Design review: an antibody Fv against molybdopterin synthase sulfur carrier subunit

The surface this binder covers is a largely hydrophobic patch on the strands of molybdopterin synthase sulfur carrier subunit, bordered by charged residues and running towards the glycine-rich C-terminal end. The target, from an unclassified member of the Chloroflexota, is a small protein that carries sulfur for molybdenum cofactor synthesis; the sequence used may be only one domain of it. The binder is an antibody Fv with a heavy chain (HC) and a light chain (LC). Structures and outcomes alike are computed: a prediction model, not a laboratory assay, decided each one. Whether any design really binds is unknown.

Target sequence: MARLRIPTVLRPLAGGAAVVDVPAGSLGSLREAIRGGYPALAERVYGSDGRVREFVSVFVDGEDARDLGDDRPIGEGSEVVLLPAISGGA
Starting design, HC and LC: VH: QVQLVESGGGSVQPGRSLRLSCEASGFTFSDYLMHWVRQPPGKGLEWVSSINPDGSTTAYADSVKGRFTISRDNARNSLYLQMNSLRLEDTAFYYCAKDFRPSSRNLADPGYWGQGTLVTVSS VL: QSVLTQPPSASGTPGQRVTISCSGSSSNDNFVFVYWYQQLPGTAPKLLIYRNNSRQSGVPDRFSGSRSGTSASLAISGLRSEDEADYYCAANDIDVPLSAVFGTGTKVTVL

Modelled complex:
Amino acid sequence: MARLRIPTVLRPLAGGAAVVDVPAGSLGSLREAIRGGYPALAERVYGSDGRVREFVSVFVDGEDARDLGDDRPIGEGSEVVLLPAISGGA
Amino acid sequence: QVQLVESGGGSVQPGRSLRLSCEASGFTFSDYLMHWVRQPPGKGLEWVSSINPDGSTTAYADSVKGRFTISRDNARNSLYLQMNSLRLEDTAFYYCAKDFRPSSRNLADPGYWGQGTLVTVSS
Amino acid sequence: QSVLTQPPSASGTPGQRVTISCSGSSSNDNFVFVYWYQQLPGTAPKLLIYRNNSRQSGVPDRFSGSRSGTSASLAISGLRSEDEADYYCAANDIDVPLSAVFGTGTKVTVL
Repeated sequence: MARLRIPTVLRPLAGGAAVVDVPAGSLGSLREAIRGGYPALAERVYGSDGRVREFVSVFVDGEDARDLGDDRPIGEGSEVVLLPAISGGA
Repeated sequence: QVQLVESGGGSVQPGRSLRLSCEASGFTFSDYLMHWVRQPPGKGLEWVSSINPDGSTTAYADSVKGRFTISRDNARNSLYLQMNSLRLEDTAFYYCAKDFRPSSRNLADPGYWGQGTLVTVSS
Repeated sequence: QSVLTQPPSASGTPGQRVTISCSGSSSNDNFVFVYWYQQLPGTAPKLLIYRNNSRQSGVPDRFSGSRSGTSASLAISGLRSEDEADYYCAANDIDVPLSAVFGTGTKVTVL
């Protein structure tokens, strides 16, 4: 299992959890797991095209998901972090 | 090679102002978050402030909010810290630091540091 | 409020292993990634370890980082006299964009 860390502002969309376990796999399978288990959270994080929305950042083991493809591995013990985005960042 | 050179430190009385500058070279300055970190003589490190690449978003430690202002001039490769209403406890070496990664939207990672400039607040 | 606590000091003889802890005082997982810095006397801090366990370029492999939950650790194996320095952990708070928190610092003495 990998871990999904959730900022306080998004926790109501994940039943109040600060951390949830998610299946290992890929960045693409992570998105589908979130859509299946936490649909309100998924709507806040992902657009209809599957890309991360502008006001949230997703980090996989310290790498920004915007720089990664759907095939990026999410291993056992991986840390996935949701962060509120900062407007104006390039 | 990354170079960061701080300036503008000095001795001032409480309640006065100072402006620190940091001149950057050896990297594309406008791609990186920049930070100020301070260290009172003989004491530990304390994060002061950060600014995103285009300067539109800033963050401050609670101890300096409302008194200090971080800014940057990407055309001059310069980072600034305006320090108003200075107090005795603001006495420290002030380091300019470049974020380790370009364009990290929300994650501050001070990776390369200047040598610091000393600010002394005393009557 | 987020606080990173380190022991104030650690010591060893040349060749020994020294371990420095870094722990959050809060009861939750608000800290994201942990970084480690070395500060030699009279110098600016130098990044050693980023994102819990990745070594910065040019850092010897006798420096290693690890993390378990809200605790992180820096290990220095094969201790050398040039390792005598202050060491700081740092981390990001998930709820405070662009912020960083530094640990309280550990002075390592080589006996």

Numbering runs sequentially along each chain. In the starting model, HC N106 and L107 in CDR-H3 lay against the target's hydrophobic residues, among them L83, while HC R105 hydrogen-bonded to the backbone of target E54. HC T57 in CDR-H2 packed against target I86. On the light chain, I94 in CDR-L3 sat among target R5, I6, P7, V81 and L83, its neighbor D95 hydrogen-bonded to target T8, and CDR-L1 and CDR-L2 lay near target R5, R11, G62 and V81. Each mutant below was built from the best design so far, and its mutations were kept only if predicted binding improved.

1. The LC N30D mutant, changed in CDR-L1, was predicted to bind the target about as tightly as the best design so far, which was still the starting design. N30 had hydrogen-bonded to target R11; D30 lost that bond and came only marginally near target R5. LC D29 also lost its salt bridge with R5, and LC I94 its contact with target I6. The added negative charge may have offset these losses, since R5 and R11 are both basic. The mutation was not carried forward.

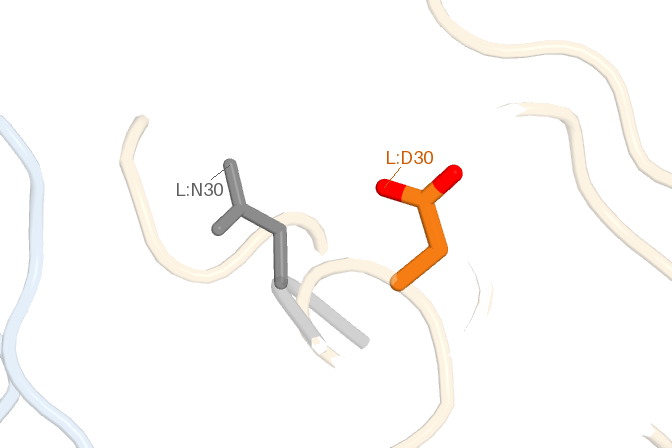
LC N30D in close-up, with the old side chain in gray and the new one in orange, the old binder laid onto the new pose; no target residue is close enough to be drawn. These views use one predicted model apiece and draw its polar contacts as dashes; the description keeps to bonds found in a majority of the models.

2. The next mutant paired LC F33Y in CDR-L1 with LC D95N in CDR-L3. Relative to the best design so far, the pair made the predicted interaction with the target weaker. F33 had packed against target G62 and V81, and D95 had hydrogen-bonded to both the side chain and the backbone of target T8. The model gave no dependable placement for Y33 or N95, so the contacts do not explain the result, and the two mutations cannot be told apart. The starting design remained the best.

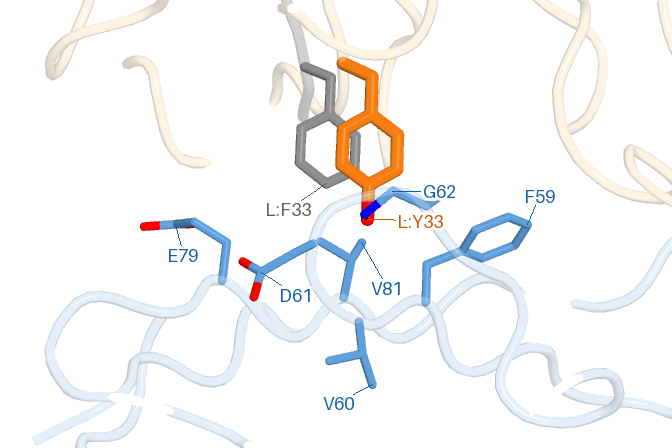
LC F33Y in close-up, with target residues F59, V60, D61, G62, E79 and V81.

3. Per the model, HC L107P, in CDR-H3, probably enhanced recognition of the target, and by a large margin. L107 had packed against target F59 and L83, and P107 did the same. Elsewhere, LC F33 gained a contact with L83, while HC N106 lost its hydrogen bond to the backbone of target P84. These small changes do not account for so large a gain; proline's more restricted backbone may have helped to hold the loop in place. L107P was carried forward.

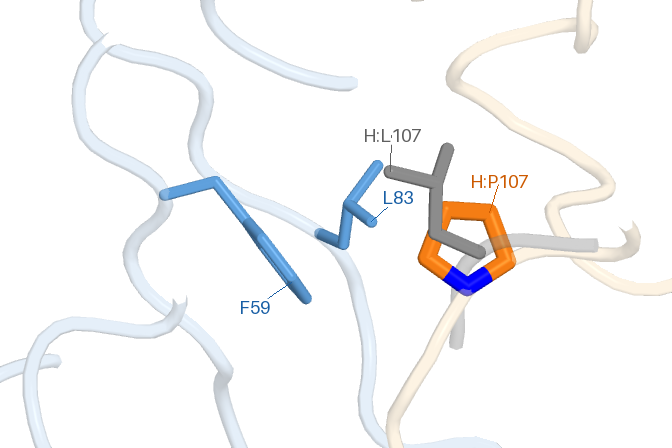
HC L107P in close-up, with target residues F59 and L83.

4. With HC R105W, two positions earlier in CDR-H3, predicted binding deteriorated relative to the best design so far. R105 had formed a salt bridge with target D64, although it also lay close to the like-charged target R66. W105 packed against target E54, R66 and A85, and its backbone hydrogen-bonded to target S57. HC S104 gained contacts with target S87, while LC F33 lost L83. The added contacts did not bring a better result, perhaps because the uncharged tryptophan could not replace the salt bridge with D64. R105 was kept.

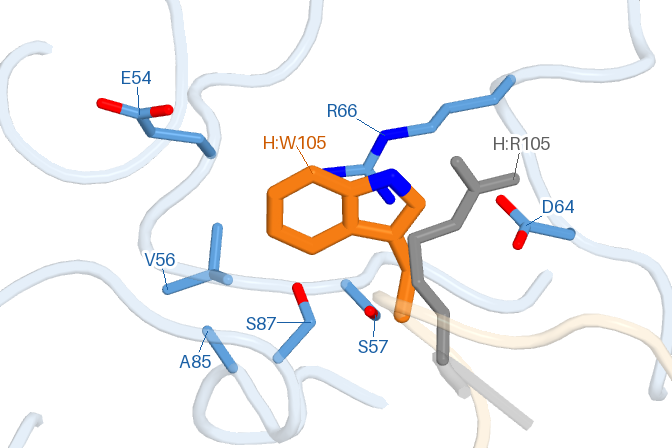
HC R105W in close-up, with target residues E54, V56, S57, D64, R66, A85 and S87.

5. Following LC N30G, in CDR-L1, the modelled complex showed impaired binding. N30 had again hydrogen-bonded to target R11; G30 made no such bond and came only marginally near target R5. LC V32 gained a contact with target L83, but LC F33 lost both V81 and L83, and LC I94 lost I6. Glycine has no side chain with which to replace the polar contact, which probably contributed. N30 was kept.

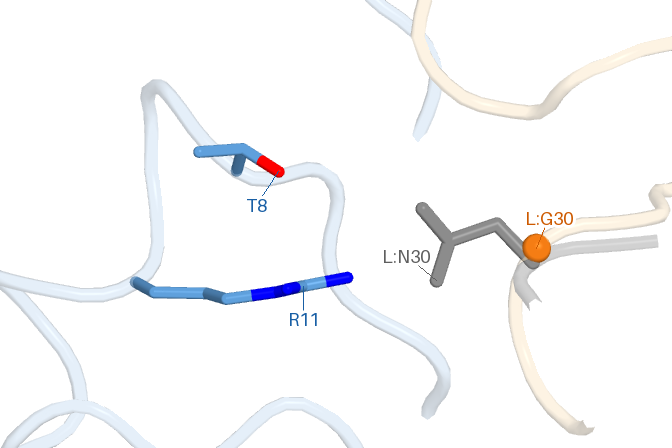
LC N30G in close-up, with target residues T8 and R11.

6. Four mutations came together here: HC T57A in CDR-H2, HC P110I in CDR-H3, LC S54K in CDR-L2 and LC L98A in CDR-L3. This mutant was predicted to bind the target more tightly than the best design so far. T57 had only grazed target I86, whereas A57 packed against I86 and S87. S54 had made no steady contact; K54, with its longer side chain, hydrogen-bonded to the backbone of target D61 and packed against G62. A98 packed against I86, which L98 had not steadily done, and residue 110 made no steady contact before or after. LC N30 lost its bond to target R11. The gain belongs to the set, not to any one member, and all four were carried forward.

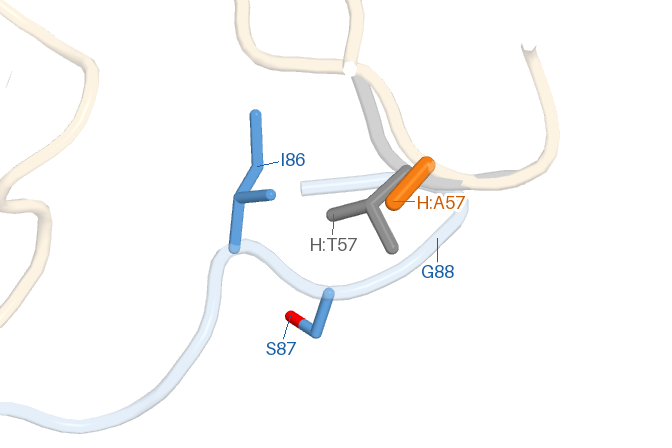
HC T57A in close-up, the old binder laid onto the new pose, with target residues I86, S87 and G88.

7. Relative to the best design so far, HC A59L, in CDR-H2, made the predicted interaction with the target stronger. A59 had come only marginally near target I86, while L59 packed against it. The larger apolar side chain probably helped by covering more of this hydrophobic residue. A59L was carried forward.

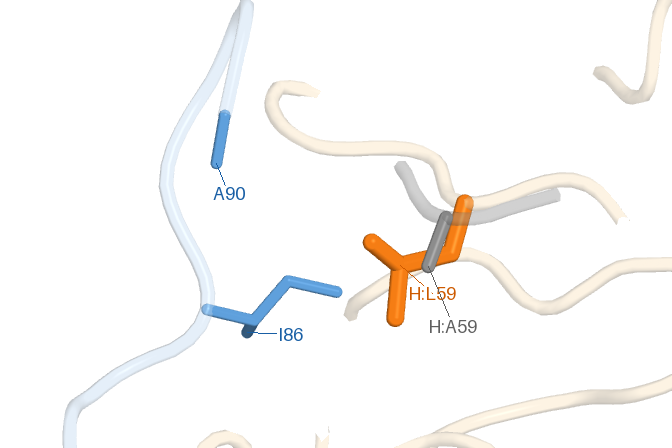
HC A59L in close-up, with target residues I86 and A90.

8. Per the model, LC R51L in CDR-L2 together with LC D95N in CDR-L3 probably impaired recognition of the target, and severely. R51 had packed against target F59 and G62 and hydrogen-bonded to the backbone of G62; L51 kept only the packing on G62, since leucine's side chain cannot hydrogen-bond. N95 kept both hydrogen bonds to target T8 but no longer packed against it. LC K54 lost its contacts with target D61 and G62. The likelier cost lay at R51, though the pair was never separated. Neither mutation was kept.

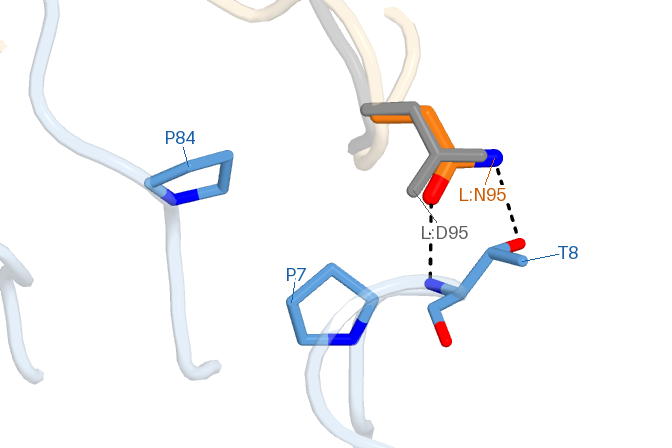
LC D95N in close-up, with target residues P7, T8 and P84.

9. With LC K54T in CDR-L2 and LC I94V in CDR-L3, predicted binding deteriorated sharply relative to the best design so far. K54 had hydrogen-bonded to the backbone of target D61 and packed against G62; the shorter T54 made no steady contact. I94 had packed against target R5, P7 and V81, while V94, smaller by one carbon, packed against P7 and L83. LC R51 also lost its packing on G62. Both sites lost contacts, so the blame cannot be divided. Neither mutation was kept.

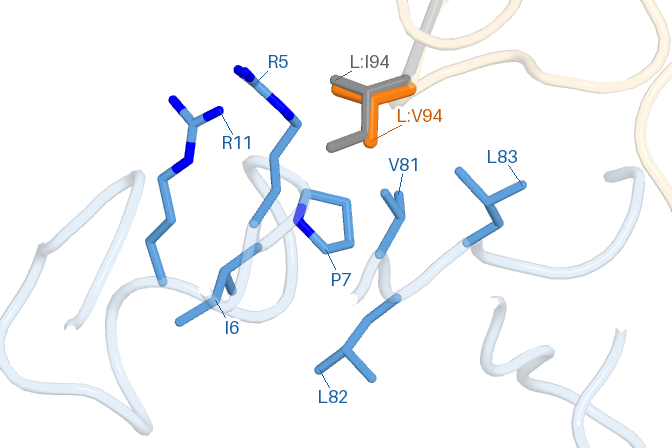
LC I94V in close-up, with target residues R5, I6, P7, R11, V81, L82 and L83.

10. Following HC N52T in CDR-H2 and HC R105E in CDR-H3, the modelled complex showed unchanged binding. Residue 52 packed against target I86 in either form. R105 had hydrogen-bonded to the backbone of target R53 and E54 and packed against E54, close to the like-charged R66; E105 instead hydrogen-bonded to target S87. Removing the repulsion from R66 may have balanced the lost bonds. The best design so far kept N52 and R105.

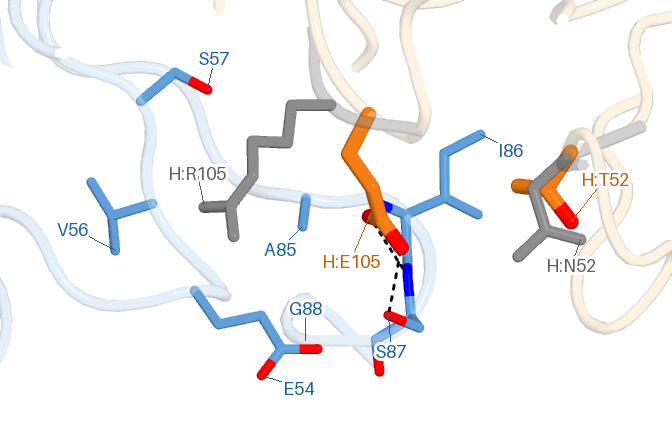
HC R105E and N52T in close-up, with target residues E54, V56, S57, A85, I86, S87 and G88.

11. The mutant carrying HC L59A in CDR-H2 and LC N92D in CDR-L3 was predicted to bind the target less tightly than the best design so far. L59 had packed against target I86, and A59 again came only marginally near it. Residue 92 made no steady contact in either form. LC P97 gained A85 and I86 but lost L83, which LC I94 gained. The smaller side chain at 59 is the likelier cause, in keeping with the earlier A59L result, though N92D cannot be excluded. L59 and N92 were kept.

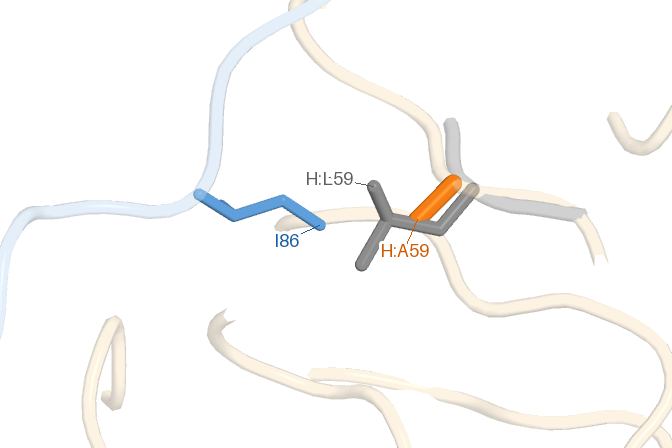
HC L59A in close-up, with target residue I86.

12. Relative to the best design so far, HC R105W in CDR-H3 with LC N92V in CDR-L3 made the predicted interaction with the target stronger. R105 had hydrogen-bonded to the backbone of target R53 and E54; W105 packed against target F55 and A85. Residue 92 still made no steady contact. LC F33 gained V81, while LC F31 lost a backbone hydrogen bond to target R5. R105W alone had weakened an earlier design, but there it broke a salt bridge with D64 that R105 no longer made here, which may explain the difference. N92V may also have contributed. Both mutations were carried forward.

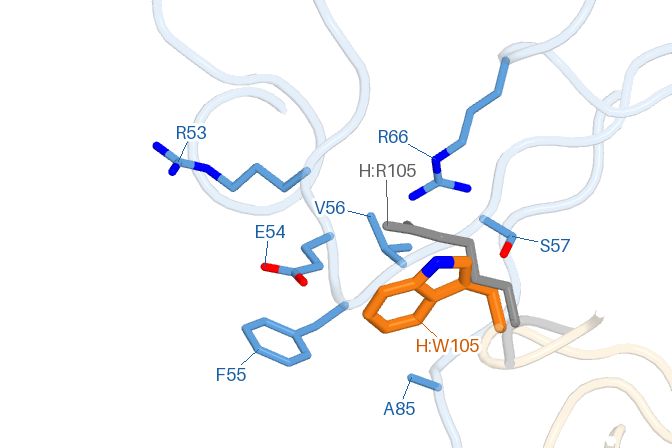
HC R105W in close-up, with target residues R53, E54, F55, V56, S57, R66 and A85.

13. Per the model, LC I94F, in CDR-L3, probably impaired recognition of the target, and severely. I94 and F94 packed against the same target residues: R5, I6, P7, V81 and L83. Around them, HC N106 lost its packing on L83 and LC D29 its backbone hydrogen bond to R5, while LC F33 gained L83. The bulkier aromatic ring may have disturbed its neighbors, though the contacts only partly explain so large a loss. I94 was kept.

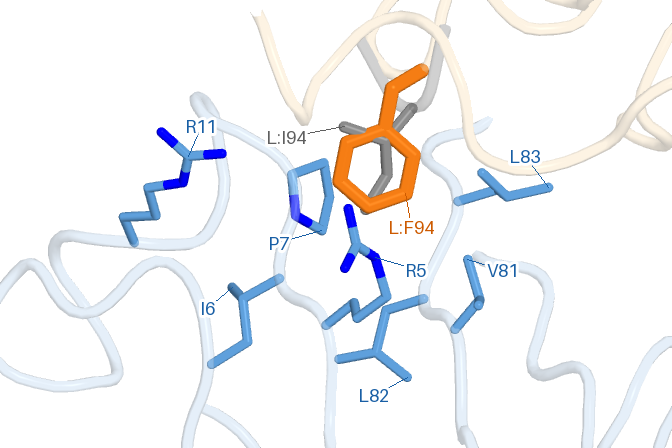
LC I94F in close-up, with target residues R5, I6, P7, R11, V81, L82 and L83.

14. With HC R101Y in CDR-H3 and LC I94Y in CDR-L3, predicted binding deteriorated sharply relative to the best design so far. R101 had formed a salt bridge with target D64; Y101, which carries no charge, made no steady contact. I94 had touched five target residues, whereas Y94 packed only against L83 and P84. The whole pose shifted: HC N106 lost its contacts with L83 and P84, and HC P107 exchanged F59 for I86. The two mutations cannot be separated, and neither was kept.

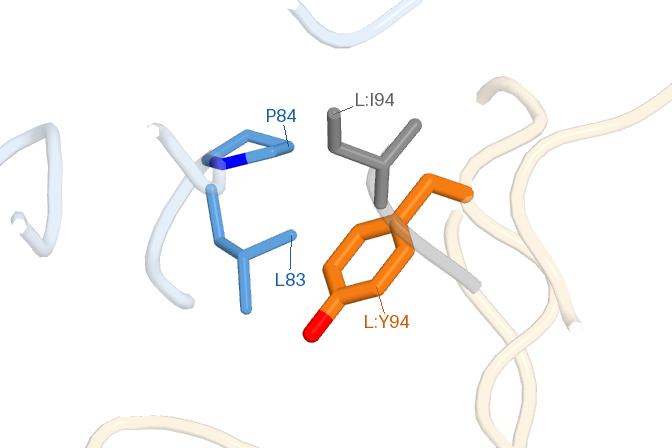
LC I94Y in close-up, the old binder laid onto the new pose, with target residues L83 and P84.

15. Following HC S56G, in CDR-H2, the modelled complex showed unchanged binding. S56 had sat at the margin of target G88 and G89, and G56 stayed at the margin of G88 alone. With so little contact to begin with, removing the small polar side chain probably cost little. S56 was kept.

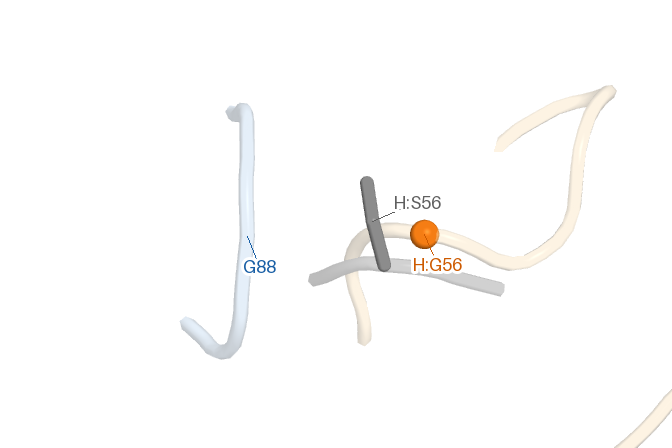
HC S56G in close-up, with target residue G88.

The best design overall was the mutant that added HC R105W and LC N92V. It also carried HC T57A, A59L, L107P and P110I and LC S54K and L98A, and was predicted to bind far better than the starting design.

Final design, HC and LC: VH: QVQLVESGGGSVQPGRSLRLSCEASGFTFSDYLMHWVRQPPGKGLEWVSSINPDGSATLYADSVKGRFTISRDNARNSLYLQMNSLRLEDTAFYYCAKDFRPSSWNPADIGYWGQGTLVTVSS VL: QSVLTQPPSASGTPGQRVTISCSGSSSNDNFVFVYWYQQLPGTAPKLLIYRNNKRQSGVPDRFSGSRSGTSASLAISGLRSEDEADYYCAAVDIDVPASAVFGTGTKVTVL

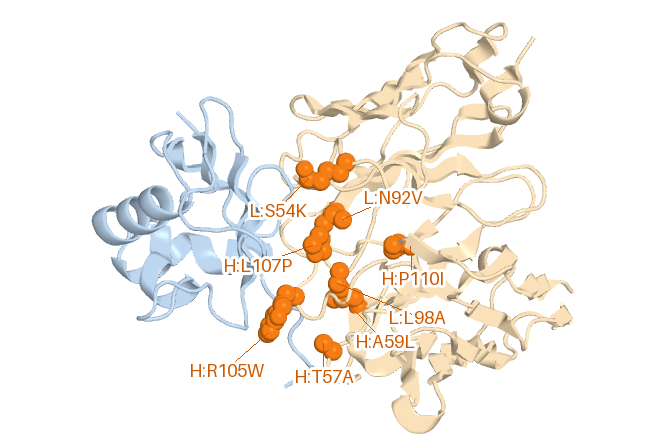
The whole final complex, with the target in pale blue, the binder in pale orange and the side chains that differ from the start as orange spheres.

What this target wants, as far as the predictions go, is a snug apolar center held by polar contacts at its edges. At LC 94, facing target R5, I6, P7, V81 and L83, they favor isoleucine: phenylalanine alone was much worse, and valine and tyrosine were much worse in company with other mutations. At HC 107, against F59 and L83, they strongly favor proline over leucine. Near I86, they favor a large apolar side chain at HC 59.

At the edges, the predictions favor keeping LC R51 and K54, which hold the backbone of G62 and D61, LC D95 on T8, and HC R101 on D64. Support for these four is less certain, because they were only ever changed alongside other residues. LC N30 tolerated aspartate but not glycine, so a polar or acidic side chain looks preferable there. HC 105 depends on its surroundings: tryptophan is favored in the final design, but was not while arginine paired with D64. What to avoid, then, is resizing LC I94, trimming HC L59, or giving up edge hydrogen bonds and salt bridges without a replacement.